The target is a nonstructural protein from a Microviridae species, and the sequence used here may be a single domain of it. The binding site lies mainly on strands, with neighbouring loops and a short stretch of helix, and it mixes hydrophobic and charged side chains.

Target sequence: MLKFMYAIYDQATQAWLEPFCQDTDAAAERQFLNVISNVELMRNAPADFDLYVIGTFSTRDGTISAKETVQKVVNGLSLVQAHNQRIAHENAQVGDVSSVQSGSESRDTTL

The starting design is a 93-residue minibinder: SVRIETFTEEARDDDGRRYLATVEFIRDEDDPDDDPLVALILRSLDSDEPDLTVGQRLSDVRDGPAFFFRGDALYARVDGREFRVLKNASLLQ

Structure prediction before any mutation:
Amino acid sequence: MLKFMYAIYDQATQAWLEPFCQDTDAAAERQFLNVISNVELMRNAPADFDLYVIGTFSTRDGTISAKETVQKVVNGLSLVQAHNQRIAHENAQVGDVSSVQSGSESRDTTL
Amino acid sequence: SVRIETFTEEARDDDGRRYLATVEFIRDEDDPDDDPLVALILRSLDSDEPDLTVGQRLSDVRDGPAFFFRGDALYARVDGREFRVLKNASLLQ
């Protein structure tokens, strides 16, 4: 089975971190966000880090195919900001529902 | 070995901004039953914004949020915008 290979590029040191495999860019972004959140240096300066797709890996025979030109998927700060905006939007929607319900006695509200 | 089929077309977002859409289908030539990978790169023709990218499995196109068919055309949804990335993708269905 083919998988995409990704690597994080550190702009400040001009070096690549160790590569990893995922089936989708969405899964790789989730992993990138998790790494940013759990590594102090990256958490403090997410703009210095970029996620790239660099090739493919075969789980059938262990072969690697490098991309001729690596492709940036997302910047670390952009990813963190998009995540925070999504959380803020979800919290605002919950707050709106709570405000409606809190203005009266028990009511049957259909979701 | 890996085989890459590449298709390139002009695409537009909902606001009419122009992009060069490159779609790659990445297959294992030695396992024809393996599920191919699909990669999209959208490069703006009208600005110097960063490229937009989407990668997933071909089988996920029906159930995934990133690619979908509308008639014979392949579309992509990236950052809440829809792009027609291949005018005729019937052979890929």
């Amino acid at each position: 089975m083919l998988k995409f290979m990704y690597a994080i590029y550190d702009q400040a040191t001009q070096a690549w971190l160790e590569p990893f495999c995922q089936d989708t860019d969405a899964a790789a972004e989730r992993q990138f966000l998790n790494v940013i959140s759990n590594v102090e240096l990256m958490r403090n300066a997410p703009a210095d880090f970029d996620l790239y797709v660099i090739g493919t890996f075969s789980t059938r025979d262990g072969t690697i195919s490098a991309k001729e030109t690596v492709q940036k998927v997302v910047n670390g700060l952009s990813l963190v900001q998009a995540h925070n905006q999504r959380i803020a939007h979800e919290n605002a929607q919950v707050g709106d529902v709570s405000s409606v319900q809190s203005g009266s006695e028990s009511r049957d509200t259909t979701l | 070995s890996v085989r890459i089929e590449t298709f390139t077309e002009e695409a537009r977002d909902d606001d009419g901004r122009r992009y060069l859409a490159t779609v790659e289908f990445i297959r294992d030539e030695d396992d024809p039953d393996d599920d191919p990978l699909v990669a999209l790169i959208l490069r703006s023709l009208d600005s110097d914004e960063p490229d937009l990218t989407v990668g997933q499995r071909l089988s996920d196109v029906r159930d995934g949020p990133a690619f979908f068919f509308r008639g014979d055309a392949l579309y992509a949804r990236v950052d809440g915008r829809e792009f027609r990335v291949l005018k005729n993708a019937s052979l890929l269905q």

Structures and outcomes alike are computed, so every verdict comes from a prediction and none from an assay. Each mutant is built on, and compared with, the template, meaning the best design so far.

The first mutant pairs p.Gly55His with p.Arg57Phe in the binder's fourth strand, and it is predicted to bind more weakly. His55 keeps the glycine's backbone hydrogen bonds to target Asp25, adds one of its own, and rests against target Phe4 and Val53. Phe57 lies against target Met1, Leu2 and Asp23, but cannot reproduce the arginine's salt bridge to Asp23 or its hydrogen bond to the Leu2 backbone. The added bulk may be poor compensation for those polar bonds, although the two substitutions cannot be separated here.

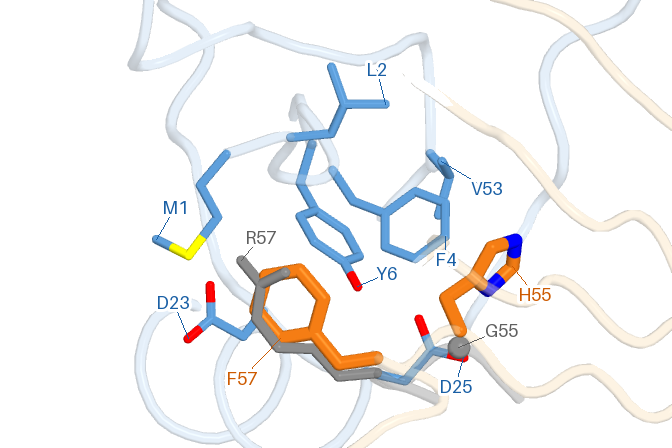
Close-up of p.Gly55His and p.Arg57Phe, with old side chains in gray, new ones in orange, and target residues including Met1, Phe4, Asp23 and Asp25 in blue. Throughout, dashed lines are the polar contacts of just the one model drawn; the description keeps to bonds found in a majority of the models.

With p.Ala39Arg, in the third strand, computed binding goes up. Alanine reaches only target Phe4. Arginine keeps that contact, extends to target Val53, forms a salt bridge with Asp25 and hydrogen-bonds to Gln71. Its long aliphatic stem and charged tip seem to suit a spot where hydrophobic surface borders an acid, outweighing the contacts lost by binder Ile26 and Thr53. This mutant becomes the template.

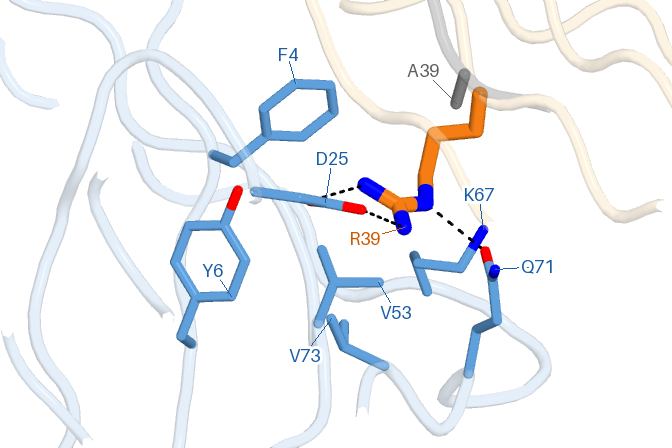
The p.Ala39Arg substitution among target Phe4, Asp25, Val53, Lys67 and Gln71.

The p.Leu37Asp mutant, changed in the same strand, is predicted to bind far more weakly. Leu37 nestles against target Leu2, Lys3 and Phe4, whereas the aspartate version cannot be placed reliably on the target. A likely reason is that a carboxylate is costly to strip of water and offers little to a largely hydrophobic patch.

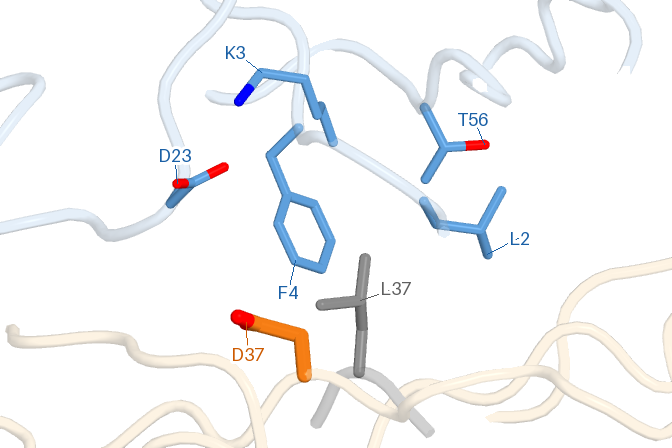
Binder p.Leu37Asp beside target Leu2, Lys3 and Phe4.

Combining p.Ile26Val in the second strand with p.Leu40Glu in the third sends computed binding sharply down. The mutant has no dependable docked arrangement, which the old contacts do not explain: Ile26 only grazes target Leu2, Phe4 and Thr56, and Leu40 has no persistent target partner. A charge at position 40 might disturb the binder's own fold, but neither substitution is tested alone.

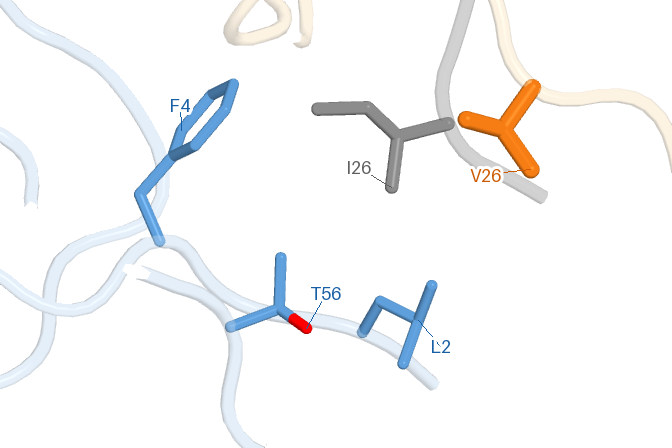
The p.Ile26Val substitution, overlaid on the template's pose, near target Leu2, Phe4 and Thr56.

For p.Arg27Tyr, in the second strand, predicted binding is essentially unchanged. Both side chains merely brush target Leu2, so the position appears to contribute little. Elsewhere, like charges draw close, binder Asp30 to target Asp61 and binder Arg39 to target Lys67, with no evident net cost. The template keeps Arg27.

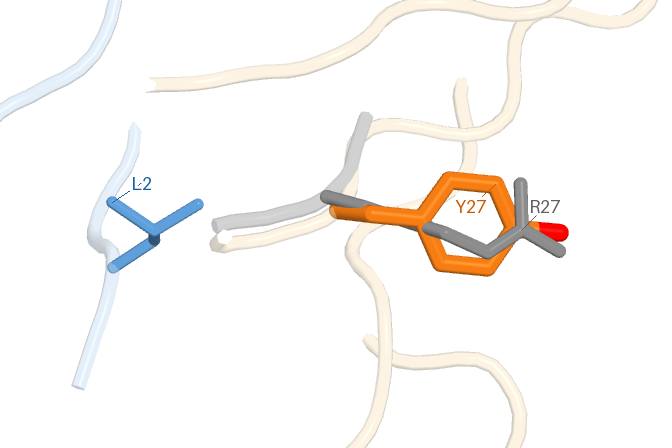
Binder p.Arg27Tyr with target Leu2.

The loop substitution p.Ser47Asp leaves computed binding level. Neither serine nor aspartate makes lasting contact with the target, so the new charge presumably stays outside the interface. It is not carried forward.

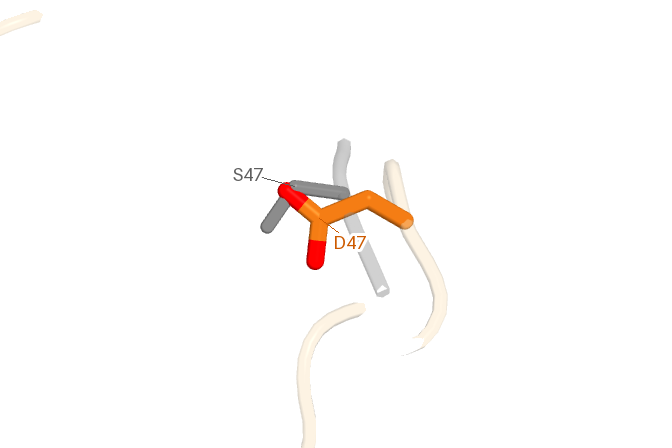
Close-up of p.Ser47Asp, with no target residue near enough to draw.

The next mutant carries p.Gly55Ala and is predicted to bind much more weakly. The backbone hydrogen bonds to target Asp25 survive, the new methyl meets target Phe4 and Asp25, and binder Thr53 gains a hydrogen bond to Asp25. These contacts alone do not account for so large a loss. One possibility is that the backbones approach so closely that even a methyl strains the fit, especially with binder Arg39 reaching for the same target residues.

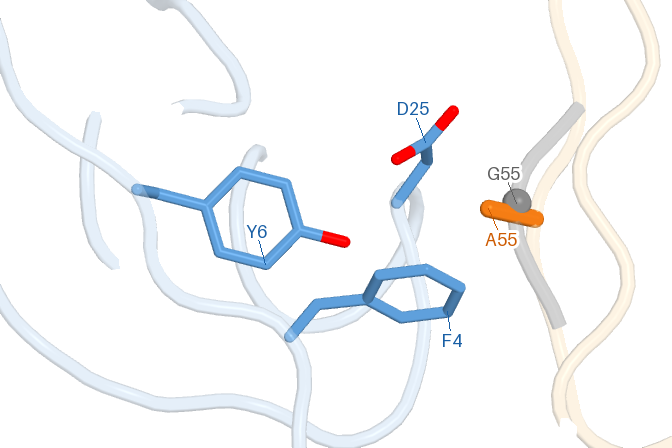
The p.Gly55Ala substitution next to target Phe4, Tyr6 and Asp25.

When p.Leu37Asp is joined by p.Val54Arg in the fourth strand, computed binding goes down. Asp37 still touches target Leu2 and Phe4 but loses Lys3, while Arg54, much like the valine, only skims the target around Asp25. Binder Asp30 loses its salt bridge to target Arg60, and binder Arg57 its hydrogen bond to the target Leu2 backbone. The drop is smaller than with p.Leu37Asp alone, so Arg54 seems to soften the damage, perhaps by offsetting the added negative charge.

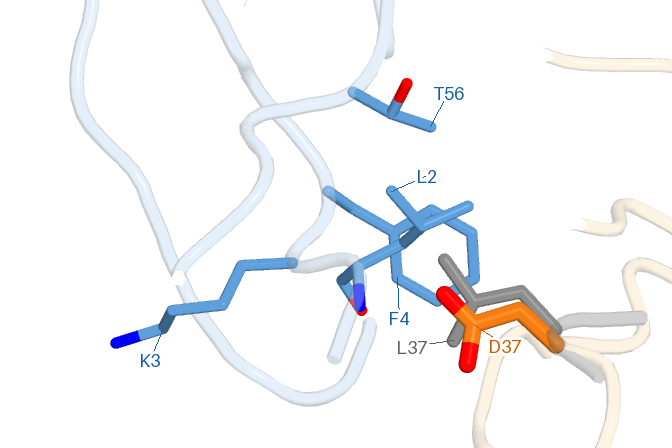
Binder p.Leu37Asp with target Leu2, Lys3, Phe4 and Thr56.

A mutant with p.Leu37Phe and p.Gly55Val is predicted to bind far more weakly. No trustworthy complex emerges to replace the leucine's packing on target Leu2, Lys3 and Phe4 or the glycine's pairing with Asp25. Both substitutions add bulk at close contacts, so crowding is plausible, but the pair cannot show whether Phe37 would be tolerated by itself.

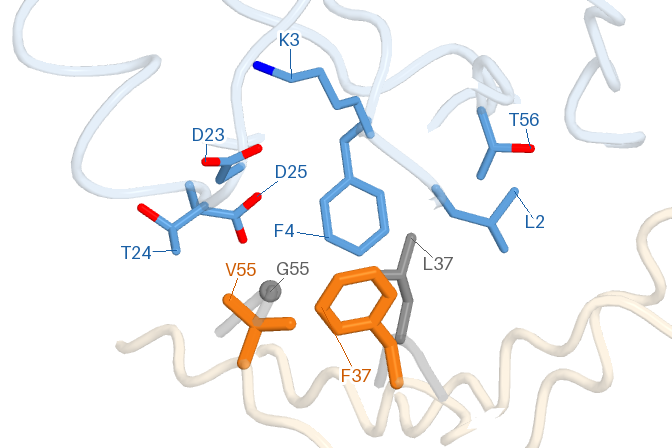
The p.Leu37Phe and p.Gly55Val substitutions with target Leu2, Lys3, Phe4 and Asp25.

With p.Val2Tyr in the first strand and p.Asp28Thr in the second, computed binding falls. Tyr2 retains the valine's contacts with target Leu2 and Ser65 and adds hydrogen bonds to Thr63. Thr28 still rests on target Leu2, but being neutral it gives up the salt bridge to target Arg60, and the bridge from binder Asp30 disappears too. Losing this charge pairing may outweigh the new hydrogen bonds, though the tyrosine could also carry a cost.

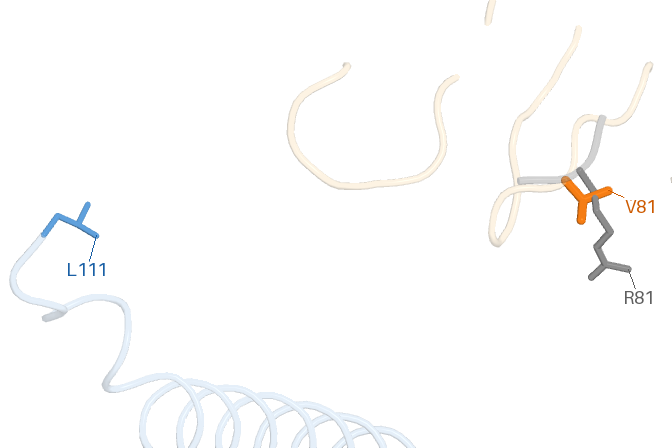
Binder p.Val2Tyr and p.Asp28Thr near target Leu2, Ser58, Thr63 and Ser65.

The p.Asp30Tyr mutant, altered in a loop, is predicted to bind about as well as the template. The salt bridge to target Arg60 gives way to packing against the same residue. Aromatic rings can sit favorably against arginine, so this may be an even trade, or the bridge may be worth little on its own. Asp30 stays.

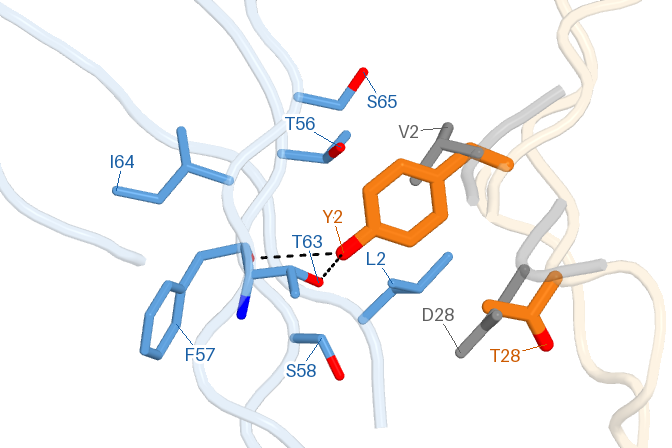
THIS_LINE



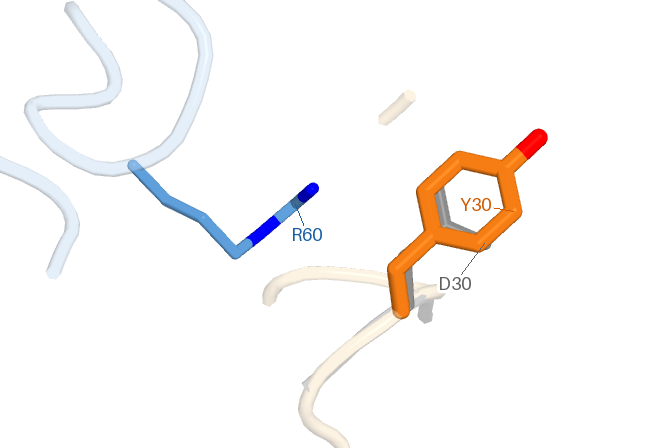
The p.Asp30Tyr substitution beside target Arg60.

Computed binding goes down with p.Arg57Met. In the template, the arginine lies along target Met1 and donates a hydrogen bond to the Leu2 backbone. Methionine does neither and makes only glancing contact with target Asp23. A new hydrogen bond from binder Asp34 to the target Met1 backbone does not make up the difference. As the earlier phenylalanine also suggests, this position seems to need a polar tip as well as length.

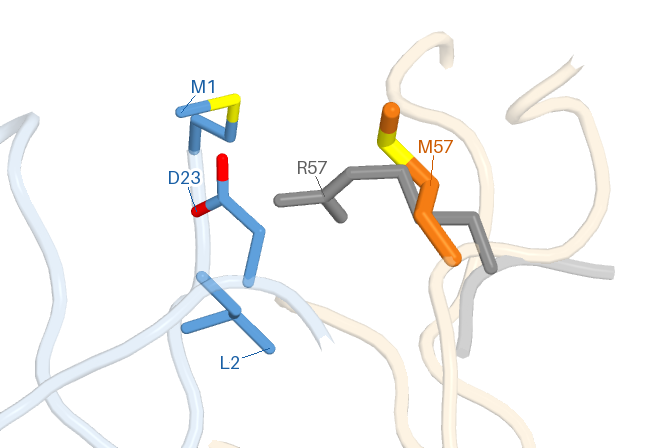
Binder p.Arg57Met with target Met1, Leu2 and Asp23.

Together, p.Leu37Gly and p.Gly55Ser lower predicted binding steeply. The binder finds no well-defined position on the target. Glycine removes the side chain that covers target Leu2, Lys3 and Phe4, while serine adds one where the backbone pairs with target Asp25. Either could be enough, given the single substitutions already seen at these positions.

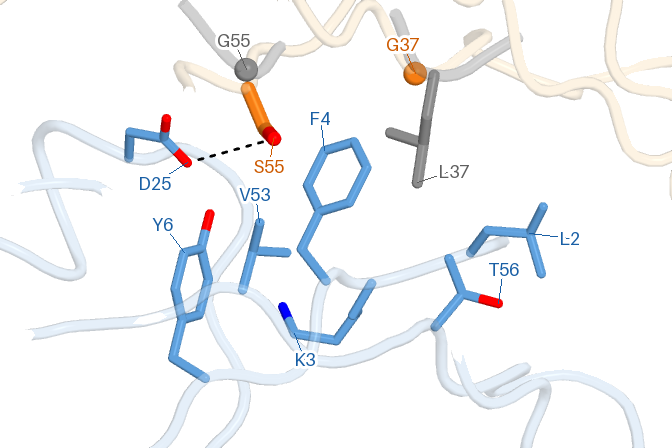
The p.Leu37Gly and p.Gly55Ser substitutions among target Leu2, Lys3, Phe4 and Asp25.

In a binder loop, p.Asp63Leu makes no appreciable difference to computed binding. The aspartate's faint contact with target Thr24 is lost, and leucine finds no stable partner. Binder Asp34 and Thr53 pick up packing on target Met1 and Gln71 respectively, while binder Arg57 nears the similarly charged target Lys3. These shifts appear to be minor or to cancel, and the template stands.

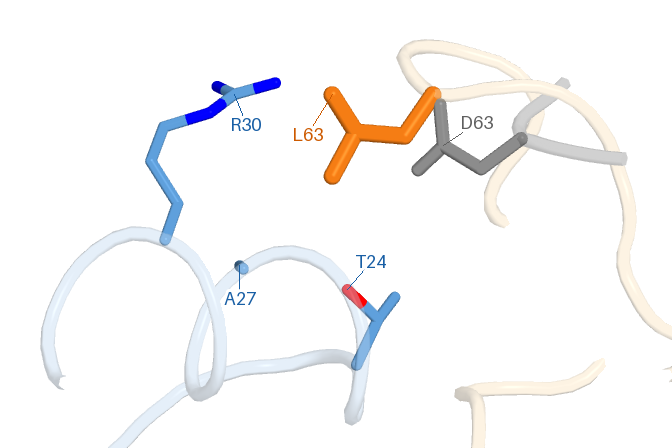
Binder p.Asp63Leu near target Thr24, Ala27 and Arg30.

On its own, p.Gly55Val gives a mutant predicted to bind far more weakly. Where glycine hydrogen-bonds to target Asp25, valine yields no reliable bound structure. Its branched side chain probably obstructs the close approach of the backbones. This substitution is enough to account for the earlier loss alongside p.Leu37Phe, leaving the effect of that phenylalanine unknown.

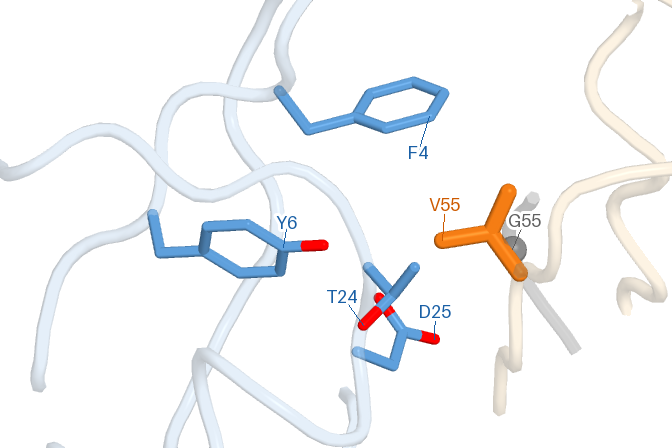
The p.Gly55Val substitution with target Phe4, Tyr6, Thr24 and Asp25.

Computed binding holds steady with p.Asp34Ser in a loop and p.Val54Met in the fourth strand. Serine drops the aspartate's marginal contacts with target Met1 and Leu2, and methionine grazes target Asp25 just as valine does. Both side chains seem peripheral in this template, and neither substitution is kept.

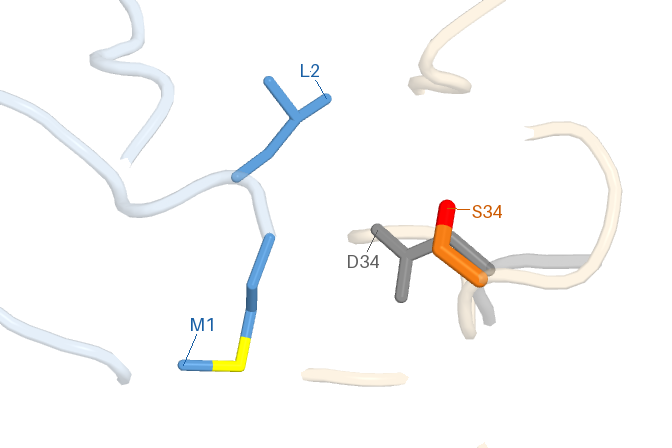
Binder p.Asp34Ser beside target Met1 and Leu2.

The mutant combining p.Ile41Thr in the third strand with p.Gln56Tyr in the fourth is predicted to bind more tightly. Thr41 replaces nonpolar packing against target Gln71 with a hydrogen bond, a natural match between a hydroxyl and an amide. Tyr56 only brushes target Phe4, Asp23 and Thr24, and binder Asp63 takes over the glutamine's packing on Thr24. Meanwhile, binder Glu24 loses its salt bridge to target Lys67, and binder Arg39 lets go of target Phe4 and Gln71 and moves near Lys67. With such mixed changes, the contacts do not fully explain the gain, and neither substitution can take sole credit. Both enter the template.

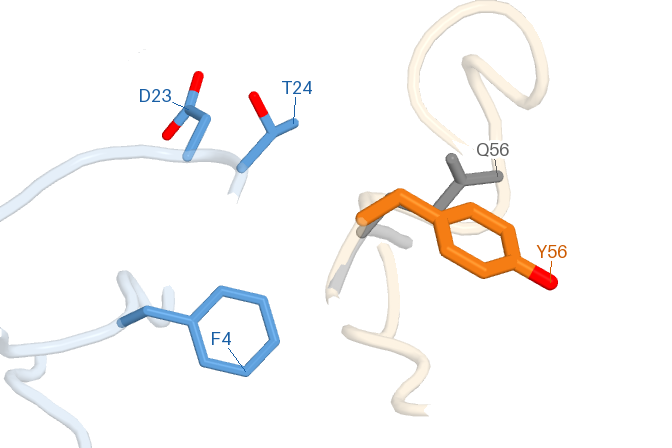
The p.Gln56Tyr substitution with target Phe4, Asp23 and Thr24.

The best design overall carries p.Ala39Arg, p.Ile41Thr and p.Gln56Tyr. It is predicted to bind far more tightly than the starting design, and its interface is modelled with confidence.

Final sequence: SVRIETFTEEARDDDGRRYLATVEFIRDEDDPDDDPLVRLTLRSLDSDEPDLTVGYRLSDVRDGPAFFFRGDALYARVDGREFRVLKNASLLQ

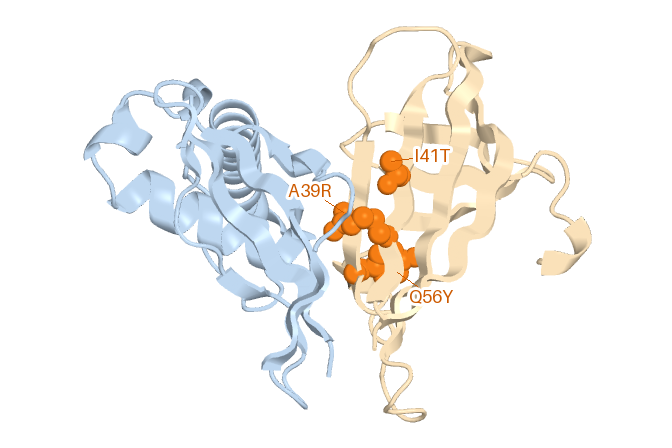
The whole final complex, with the target in pale blue, the binder in pale orange, and side chains that differ from the start as orange spheres.

For this target, the predictions favor an interface carried by the binder's third and fourth strands. Position 37 is best served, among the residues tried, by a hydrophobic leucine over target Leu2, Lys3 and Phe4. Position 55 favors glycine, whose backbone pairs with target Asp25. Arginine suits position 39, where it reaches target Val53 and Asp25, and position 57, where it links to target Met1, the Leu2 backbone and Asp23. Threonine at 41 and tyrosine at 56 are favored as a pair. An acid at position 28, facing target Arg60, looks worth keeping, though that evidence comes from a double mutant.

The predictions disfavor a side chain at 55, a negative charge at 37, a nonpolar replacement at 57, and the combination of valine at 26 with glutamate at 40. The substitutions tried at binder positions 27, 30, 34, 47, 63 and 81 leave computed binding about where it was, which makes those positions the likeliest places to vary the design for other purposes.